Biochemist: A tyrosine catches my eye here, jutting from the end of a target helix with a lysine beside it. The target is the ferric uptake regulation protein, a bacterial repressor that shuts down iron-uptake genes when iron is plentiful.
Target sequence: MKENLEKLNRYIDLKGLRHSTSREQIAKVFFKTQDHITVEALLDEVRKINAKIGLATVYRTLNLLQECGLAMKRDFDTGTVTFEPYSDAHHDHLICTNCGEIIEFFSDDLEKLQDKIAKKYGFVLTDHKMELYGHCKNCS
The binder is a 78-residue miniprotein.
Starting binder sequence: RNSEWIDADASPEEIYAAAGGNRAAFEIMLEKIRAARRIAREHGMTGYVRITLEFVDADDDDDRPEVVEHTQDFRLRR

Co-folded model of the target and the binder:
């Protein structure tokens, strides 16, 4: 978290933007999220510590985080747009196309196997993701 | 982005072709399909899985390594 805030602040200085308490509060709450979050959900969480924060400020902050490589925007086929903190551990998702539920999964064994396979053939796997789209059991 | 699907139960030859004839991509896709099928069954889901992989040659200098990217959709049947 501390390193991420430092990256954000360097980017803000580079862009000539002024420091903002609201932006820092939004970023701190966002980096504590370990899951996908919508702009509206993030706003609700941030308003618990600063009720004056508006939707536009949350949106602008998320866009800045995406620009400096600290957030990933996910535009799933469901039409739902979410953001998540950048993490090597969050590459795989299950998405319900009916209700929009997003389930993240991680398998350490699969991660190691993928790296072994790439190395076996003389490659380095620099990125991977798997997105499963369908109807969850509550919706099917 | 092309949304052409192949069946997750397709022949190894068909999956290998979808992997661009890259053996690393092929073997990784097989393992991800296997995992996707298991996870879909655990959650009672049917649908499709999109697998995206990016590689660089391990021997390339880090100046401007050539990136090989594969994206393929697989239809999951129960």
């Amino acid at each position: 978290m501390k390193e991420n805030l430092e990256k954000l602040n360097r980017y803000i200085d580079l862009k000539g933007l002024r420091h903002s308490t609201s932006r820092e509060q939004i970023a701190k709450v966002f980096f504590k999220t370990q899951d996908h979050i919508t702009v509206e959900a993030l706003l609700d969480e941030v308003r618990k510590i600063n009720a004056k924060i508006g939707l536009a400020t949350v949106y602008r902050t998320l866009n800045l985080l995406q620009e400096c490589g600290l957030a990933m925007k996910r535009d799933f086929d469901t039409g739902t747009v979410t953001f998540e903190p950048y993490s090597d551990a969050h590459h795989d998702h299950l998405i319900c196309t009916n209700c929009g539920e997003i389930i993240e999964f991680f398998s350490d064994d699969l991660e190691k196997l993928q790296d072994k396979i790439a190395k076996k053939y003389g490659f380095v796997l620099t990125d991977h993701k798997m997105e499963l789209y369908g109807h969850c059991k509550n919706c099917s | 982005r092309n949304s052409e699907w192949i069946d997750a139960d397709a022949s190894p030859e068909e999956i290998y072709a979808a992997a661009g004839g890259n053996r690393a991509a092929f073997e990784i896709m097989l393992e991800k399909i296997r995992a996707a099928r298991r996870i879909a069954r655990e959650h009672g889901m049917t649908g499709y899985v999109r697998i995206t992989l990016e590689f660089v040659d391990a021997d390339d200098d880090d100046d401007r390594p050539e990136v090989v990217e594969h994206t393929q959709d697989f239809r999951l049947r129960r």

Structural biologist: That tyrosine is the target's Tyr121. The binder's helix 2 lays Arg23, Ala24 and Glu27 against it, and Glu27 also forms a salt bridge with the target's Lys120. Further along, the binder's strand 1 pairs backbone to backbone with the target strand running from Lys129 to Tyr133, then with the stretch from Gly122 to Asp127. Keep in mind that all of this is computed: a model predicts the structures and scores the interfaces, and nothing has been measured, so real binding remains unknown.

Biochemist: Take Val56→Ala, on strand 1. Val56 pairs through its backbone with the target's Val124 and packs on Thr126. Does the binder bind the target better with this edit?

Structural biologist: No, about the same, according to the prediction. Ala56 keeps the backbone pairing and loses the Thr126 contact. Presumably that small patch of packing adds little. The parent sequence stays as it was.

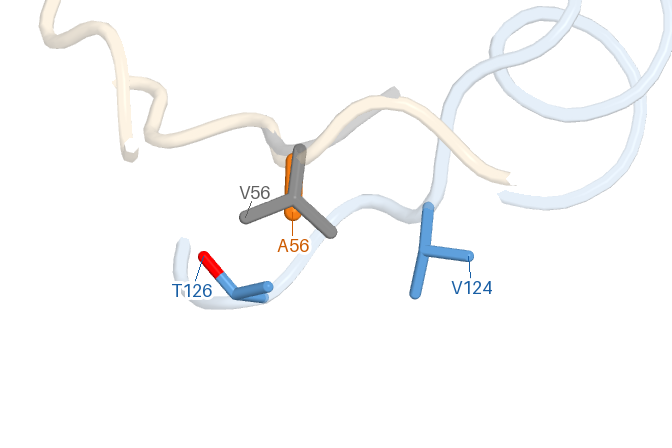
Val56→Ala, with the old side chain in gray, the new one in orange, and the target's Val124 and Thr126 in blue. Dashes in these pictures mark polar contacts in a single prediction; a bond that most other predictions lack is treated as absent in the text.

Biochemist: Next, Ile6→Val/Arg23→Pro. Ile6 sits in a loop with no steady target contact; Arg23, at the start of helix 2, lies on Tyr121. Up, down, or flat: binding after this pair?

Structural biologist: Flat, as modelled. Pro23 still rests on Tyr121, Val6 still touches nothing, and the binder's Thr46 picks up a backbone hydrogen bond with His135. The contact at Tyr121 seems not to need arginine's charge. The parent sequence is unchanged.

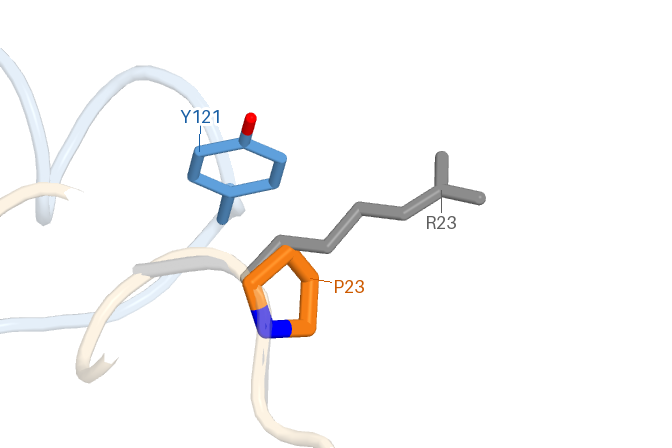
Arg23→Pro beside the target's Tyr121, with the old binder laid onto the new pose.

Biochemist: Now Phe26→Ala/Phe55→Leu. Phe26, in helix 2, has no steady contact with the target. Phe55, on strand 1, packs on Ala118, Phe123 and Leu125. How would you describe the impact on binding?

Structural biologist: Negligible, most likely. Leu55 gives up Ala118 but holds Phe123 and Leu125, perhaps because a smaller greasy side chain still suits that surface. Ala26 touches nothing, while Thr46 gains a backbone bond with His135 and the binder's Leu76 reaches Leu132. The parent sequence stands.

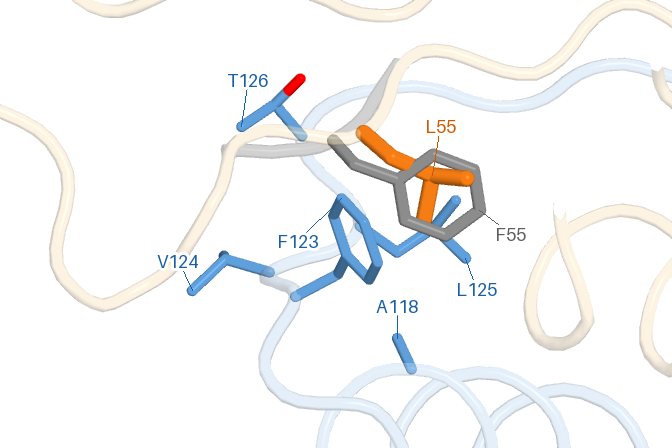
Phe55→Leu, with the target's Ala118, Phe123, Val124, Leu125 and Thr126.

Biochemist: Phe55→Leu/Ala58→Leu is the next candidate. Phe55 has the contacts we just described. Ala58, in the loop after strand 1, bonds backbone to backbone with Gly122 and packs on Gly122 and Phe123. Does the pair improve binding to the target?

Structural biologist: No, the prediction is roughly neutral. Leu58 keeps the backbone bond and reaches Leu14 and Val124, but leaves Phe123; Leu55 again loses only Ala118. One greasy contact appears to be traded for another. The parent sequence remains in place.

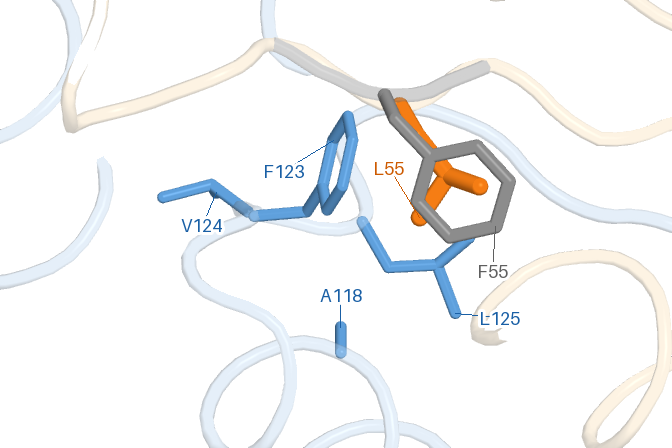
Phe55→Leu near the target's Ala118, Phe123, Val124 and Leu125, with the old binder laid onto the new pose.

Biochemist: Gly47→Gln/Glu54→Val, both on strand 1. Gly47 only grazes Tyr133 and Gly134. Glu54 bonds through its backbone with Thr126 and Asp127, and its negative side chain lies close to Asp127, also negative. What consequence does this have for binding?

Structural biologist: Binding is predicted to become stronger. Gln47 hydrogen-bonds to Thr97 and His135, packs on Thr97 and Gly134, and pairs by backbone with Tyr133. Val54 keeps its backbone bonds and its packing on Asp127, without the like charge. Elsewhere, Lys32 swaps His128 for Leu110, Ile39 reaches Leu132 and Met45 reaches Ile95. New polar contacts and relief of repulsion could both help, but the edits came together, so neither gets sole credit. This candidate becomes the parent sequence.

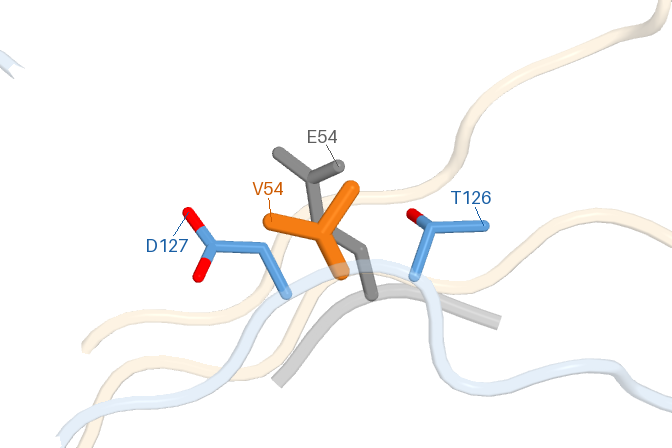
Glu54→Val, with the target's Thr126 and Asp127.

Biochemist: On that new parent, Val49→Glu. Val49 is mid-strand, packed on Met130 and Leu132. Should I expect this edit to leave binding intact, or change it?

Structural biologist: Change it, for the worse, and by a large predicted margin. Glu49 loses both greasy contacts and shows only a backbone bond with Tyr133. Gln47 lets go of Thr97, and Ile39 of Leu132. The likely reason is that a charged side chain is a poor match for a methionine and a leucine. The edit is dropped.

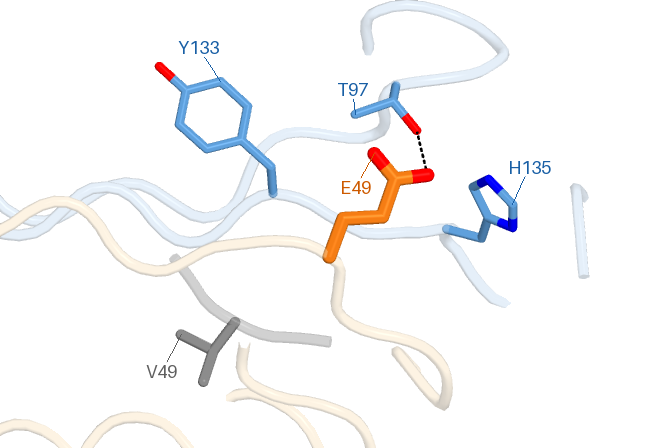
Val49→Glu, with the target's Thr97, Tyr133 and His135, and the old binder laid onto the new pose.

Biochemist: Lys32→Met/Arg50→Phe. Lys32, in helix 2, packs on Leu110 and Met130 and hydrogen-bonds to Gln114. Arg50, on strand 1, forms a salt bridge with Asp77 and pairs by backbone with Glu131. Does the binder bind better with both edits?

Structural biologist: No, far worse, by prediction. The model cannot settle on a placement for the binder, so there are no new contacts to interpret. Losing two positive charges, one of them paired with Asp77, may be the cause, though the share of each edit is unknown. The parent sequence holds.

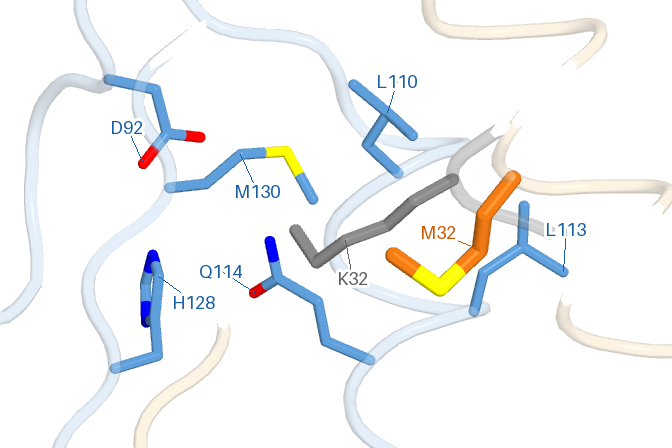
Lys32→Met, with the target's Asp92, Leu110, Leu113, Gln114, His128 and Met130.

Biochemist: Ile28→Tyr/Tyr48→Glu. Ile28, in helix 2, packs on Gln114 and Ile117. Tyr48, on strand 1, hydrogen-bonds to Asp77, packs on Asp77 and Tyr133, and pairs by backbone with Tyr133. Up, down, or flat?

Structural biologist: Down, and steeply, in the prediction. Once more the binder has no dependable position, so neither new side chain can be assigned contacts. A glutamate at 48 would bring negative charge towards Asp77, which may contribute, but the pair can't be untangled. It isn't carried forward.

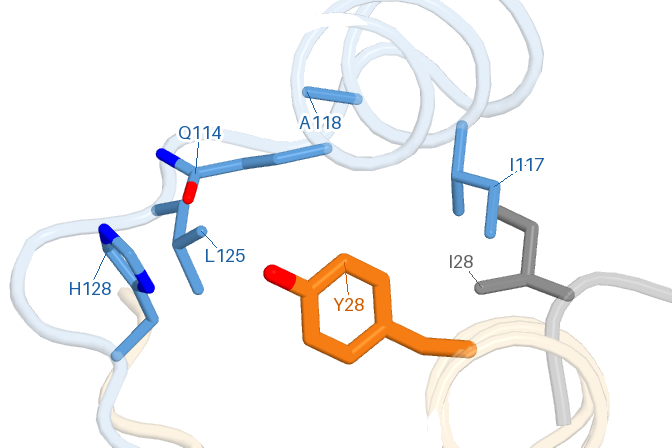
Ile28→Tyr, with the target's Gln114, Ile117, Ala118, Leu125 and His128.

Biochemist: Met45→Phe, in the loop just before strand 1. Met45 packs on Leu94, Ile95 and Gly134. How would you describe the impact?

Structural biologist: Positive, most likely. Phe45 keeps those three contacts, adds Cys96, Ile103, Leu132 and Cys136, and pairs by backbone with His135. Val56 now touches Val124 and Leu76 touches Leu132, while His43 leaves Leu94 and Gln47 loses its bond to His135. The broad aromatic ring probably fills a greasy pocket more fully. This is the new parent sequence.

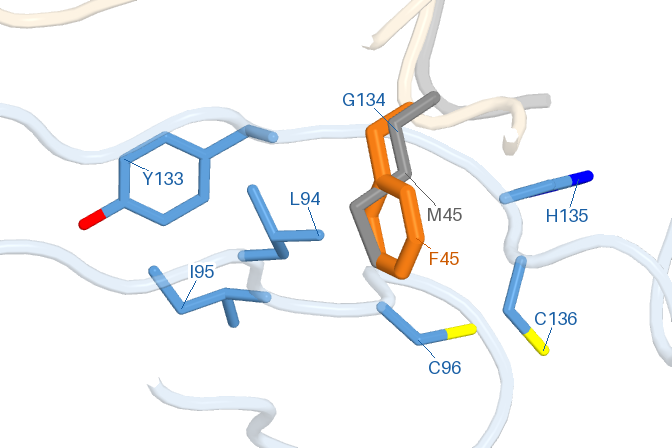
Met45→Phe, with the target's Leu94, Ile95, Cys96, Tyr133, Gly134, His135 and Cys136.

Biochemist: Phe55→Ser/Asp57→Ser. Phe55 packs on Ala118, Phe123 and Leu125, and Asp57 merely brushes Gly122 and Phe123. Does this improve binding to the target?

Structural biologist: No, it's expected to be roughly neutral. Ser55 keeps only Phe123, and Ser57 touches nothing. Ala58 loses its backbone bond with Gly122, Val56 loses Thr126 and Leu76 loses Leu132; in return, Ile28 meets Phe123 and Ala36 meets Leu132. The contacts don't fully explain why so much can go at so little predicted cost. The parent sequence stays.

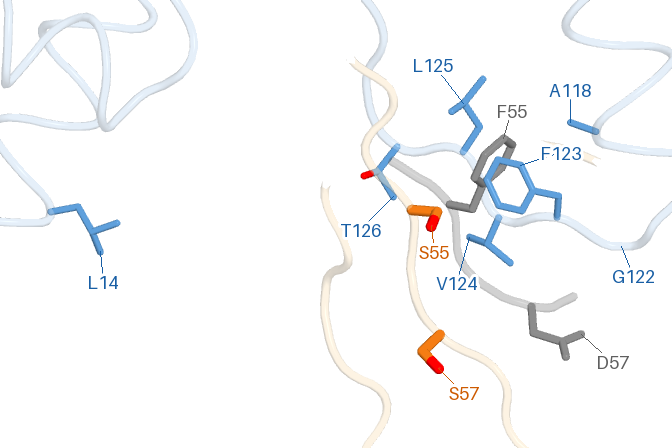
Phe55→Ser/Asp57→Ser, with the target's Leu14, Ala118, Gly122, Phe123, Val124, Leu125 and Thr126.

Biochemist: Lys32→Arg/Asp59→Asn. Lys32 packs on Leu110 and Met130 and hydrogen-bonds to Gln114; Asp59, in a loop, just grazes Gly122. What consequence for binding?

Structural biologist: It becomes stronger, the model predicts. Arg32 forms salt bridges with Asp92 and Glu111, hydrogen-bonds to Gln114 and His128, and still packs on Leu110 and Met130. Asn59 grazes Gly122 as before. Arg50 gains packing on Glu131, and Leu76 loses Leu132. Arginine's pairing with two acids is the likelier source of the gain, although the edits weren't separated. This candidate is now the parent sequence.

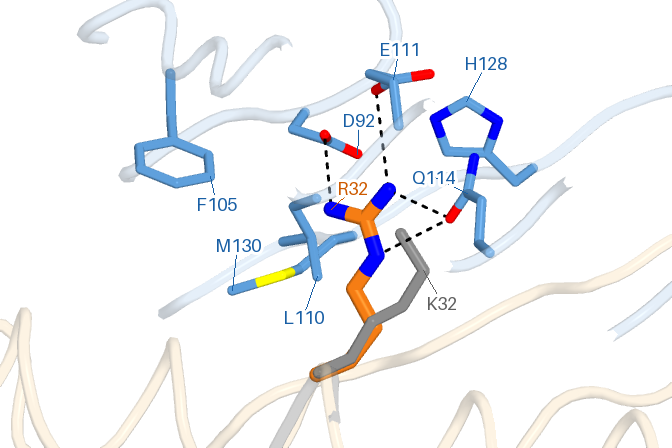
Lys32→Arg, with the target's Asp92, Phe105, Leu110, Glu111, Gln114, His128 and Met130.

Biochemist: Phe55→Leu/Ala58→Leu again, now on this parent. Phe55 still covers Ala118, Phe123 and Leu125, and Ala58 still has its backbone bond to Gly122 and its packing on Gly122 and Phe123. Should I expect binding to stay intact, or change?

Structural biologist: Stay intact, by prediction. Leu58 reaches Leu14, Phe123 and Val124 and keeps the backbone bond, while Leu55 drops Ala118. The extra reach at 58 seems to add little, as on the earlier parent. Nothing is carried forward.

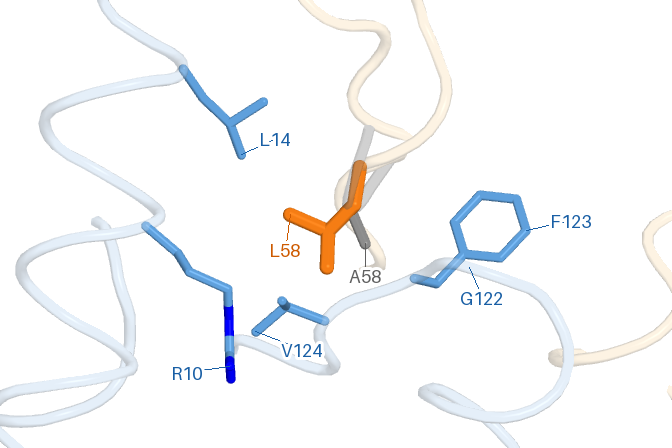
Ala58→Leu, with the target's Arg10, Leu14, Gly122, Phe123 and Val124, and the old binder laid onto the new pose.

Biochemist: Arg32→Phe/Tyr48→Met. Arg32 has the salt bridges to Asp92 and Glu111, plus its other contacts. Tyr48 hydrogen-bonds to Asp77, packs on Tyr133 and pairs with it by backbone. Does the binder bind better?

Structural biologist: No, far worse, the prediction says. Phe32 finds plenty of grease in Leu110, Leu113, Ile117 and Met130, along with Gln114, but Met48 touches only Leu132. The whole binder shifts, and Arg23 and Ala24 come off Tyr121. Added packing apparently can't replace the lost polar links to three acids, though which edit matters more is unclear. The parent sequence stays.

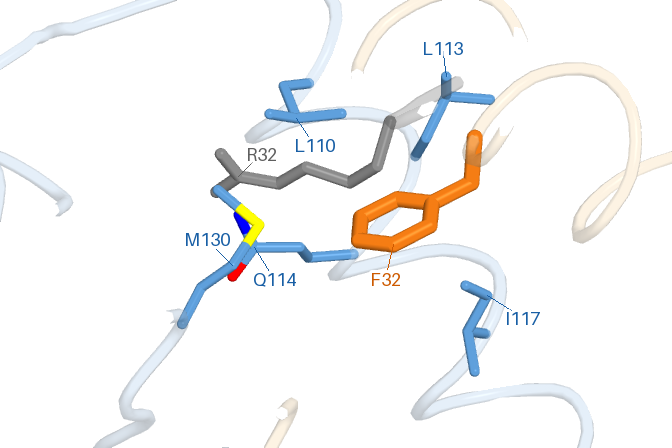
Arg32→Phe, with the target's Leu110, Leu113, Gln114, Ile117 and Met130, and the old binder laid onto the new pose.

Biochemist: Arg23→Pro/Phe55→Leu. Arg23 lies on Tyr121; Phe55 packs on its usual three residues, Ala118, Phe123 and Leu125. Up, down, or flat?

Structural biologist: Flat, as predicted binding goes. Pro23 stays on Tyr121, and Leu55 keeps Phe123 and Leu125. Both sites seem to accept a different nonpolar side chain. The parent sequence is kept.

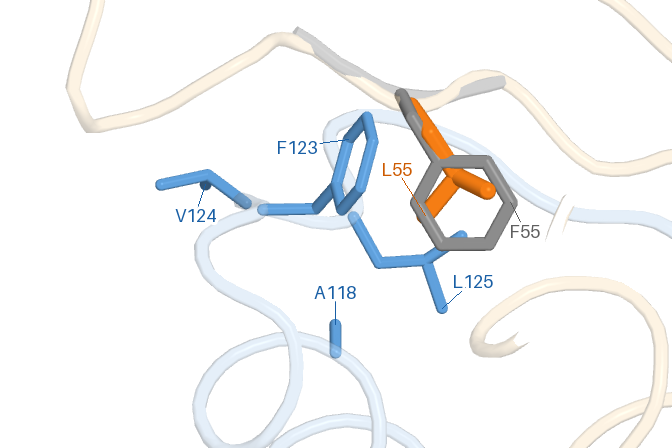
Phe55→Leu, with the target's Ala118, Phe123, Val124 and Leu125.

Biochemist: Gly20→Ala/Phe55→Leu. Gly20 is in the loop before helix 2, without steady target contact, and Phe55 is as before. The impact?

Structural biologist: Negligible, most likely. Ala20 touches nothing either, and Leu55 loses only Ala118. A methyl group added away from the interface has little to act on there. The parent sequence doesn't change.

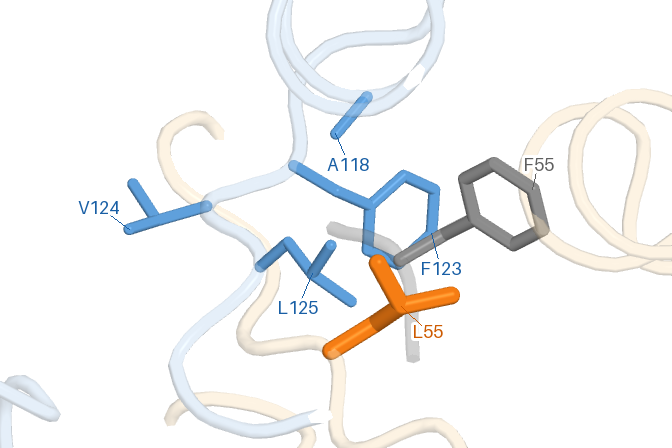
Phe55→Leu in the candidate that also carries Gly20→Ala, with the target's Ala118, Phe123, Val124 and Leu125.

Biochemist: Then Phe55→Leu by itself, with the same Ala118, Phe123 and Leu125 contacts at stake. Does it improve binding?

Structural biologist: No, it's predicted to be roughly neutral. Leu55 holds Phe123 and Leu125 and leaves Ala118. With no partner edit to mask an effect, the Ala118 contact looks dispensable. The parent sequence keeps Phe55.

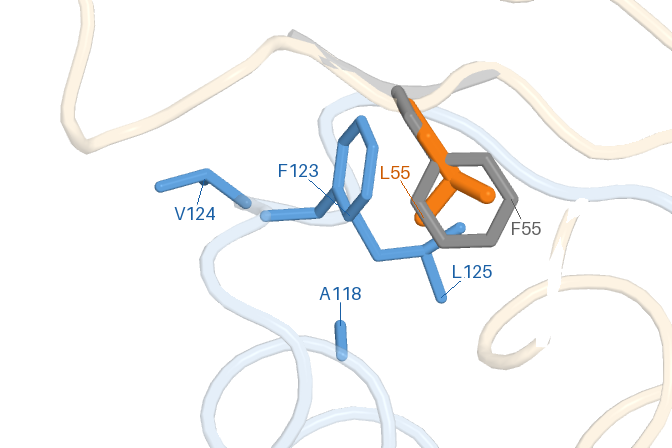
Phe55→Leu as a single edit, with the target's Ala118, Phe123, Val124 and Leu125.

Biochemist: Ala58→Leu/Asp60→Pro. Ala58 bonds by backbone with Gly122 and packs on Gly122 and Phe123; Asp60, in the same loop, has no steady contact. What consequence for binding?

Structural biologist: None; predicted binding is unchanged. Leu58 keeps the backbone bond but packs on Val124 instead, and Pro60 touches nothing. That again looks like an even trade of small contacts. The pair is not adopted.

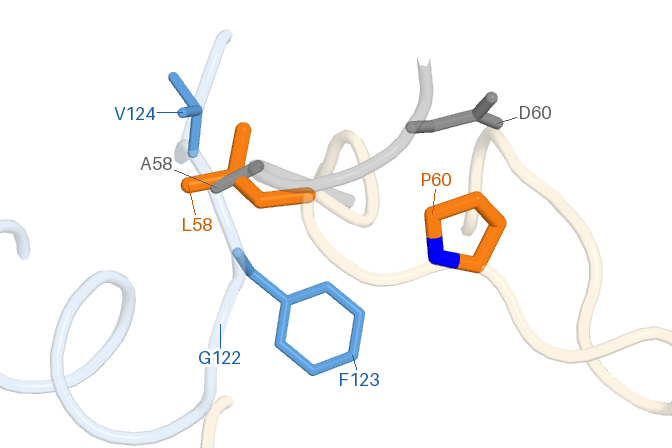
Ala58→Leu/Asp60→Pro, with the target's Gly122, Phe123 and Val124.

Biochemist: Phe45→Met, at the loop position that now packs on Leu94, Ile95, Cys96, Ile103, Leu132, Gly134 and Cys136 and pairs by backbone with His135. Intact, or changed?

Structural biologist: Changed, for the worse, in the prediction. Met45 hardly meets Gly134 and His135, and His43 moves onto Leu94. The slimmer, non-aromatic side chain probably leaves the pocket underfilled. Phe45 stays in the parent sequence.

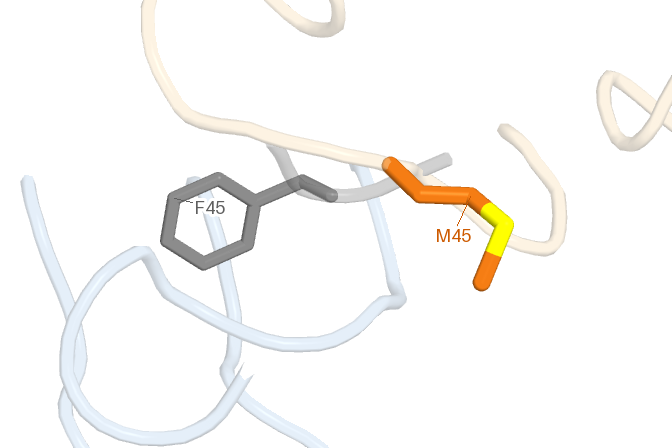
Phe45→Met, with the old binder laid onto the new pose and no target residue close enough to be drawn.

Biochemist: And Ile39→Val, in helix 2, where Ile39 packs on Leu94, Phe105 and Leu132. Does the binder bind better?

Structural biologist: No, about the same, by prediction. Val39 keeps all three contacts, so losing one carbon seems to matter little. The parent sequence keeps Ile39.

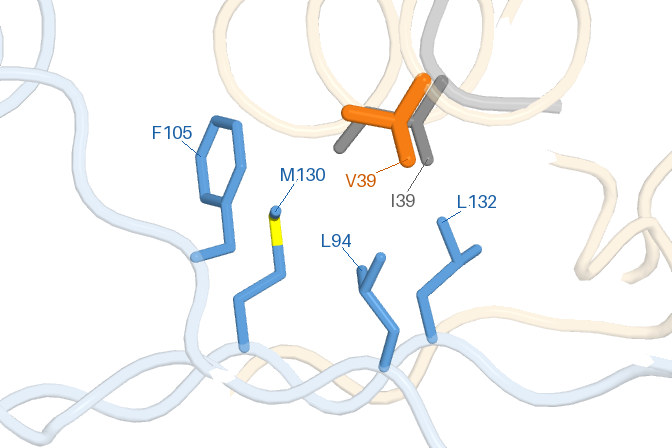
Ile39→Val, with the target's Leu94, Phe105, Met130 and Leu132.

Biochemist: So which sequence comes out on top?

Structural biologist: The parent sequence as it now stands, with Gly47→Gln, Glu54→Val, Met45→Phe, Lys32→Arg and Asp59→Asn. It is predicted to bind far better than the starting design.
Best sequence: RNSEWIDADASPEEIYAAAGGNRAAFEIMLERIRAARRIAREHGFTQYVRITLVFVDANDDDDRPEVVEHTQDFRLRR

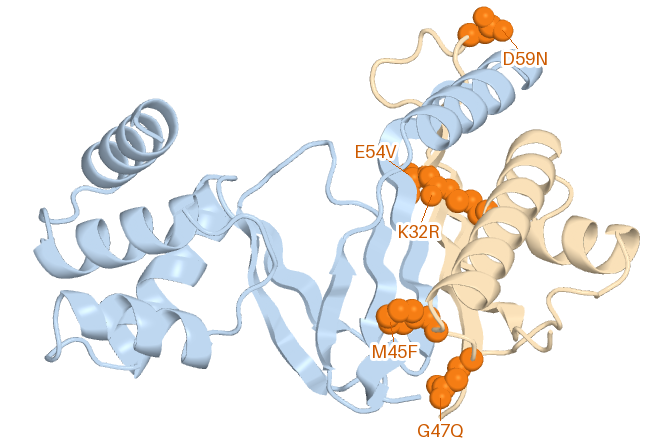
The whole final complex, target in pale blue and binder in pale orange, with the side chains that differ from the start shown as orange spheres.

Biochemist: What does this target want from a binder, then?

Structural biologist: The predictions favor a large aromatic at 45, in the pocket around Leu94, Cys96 and Ile103; phenylalanine beats methionine there in both directions. They favor a greasy side chain at 49, against Met130 and Leu132, and strongly disfavor a glutamate. At 32, a long positive side chain suits the acids Asp92 and Glu111, and arginine looks best, though every edit there came with a partner. Tyr48 and Arg50, both linked to Asp77, are best left alone, with the same caution.

Biochemist: And the rest of the strand?

Structural biologist: Gln47 and Val54 are favored as a pair; avoiding negative charge beside Asp127 is sensible, but unproven on its own. Other places are forgiving: 55 takes phenylalanine or leucine, 56 valine or alanine, and 39 isoleucine or valine. Leucine at 58 and proline at 23 also look tolerated, though only in combinations. Effort is better spent on the pocket and the acids than on those edges.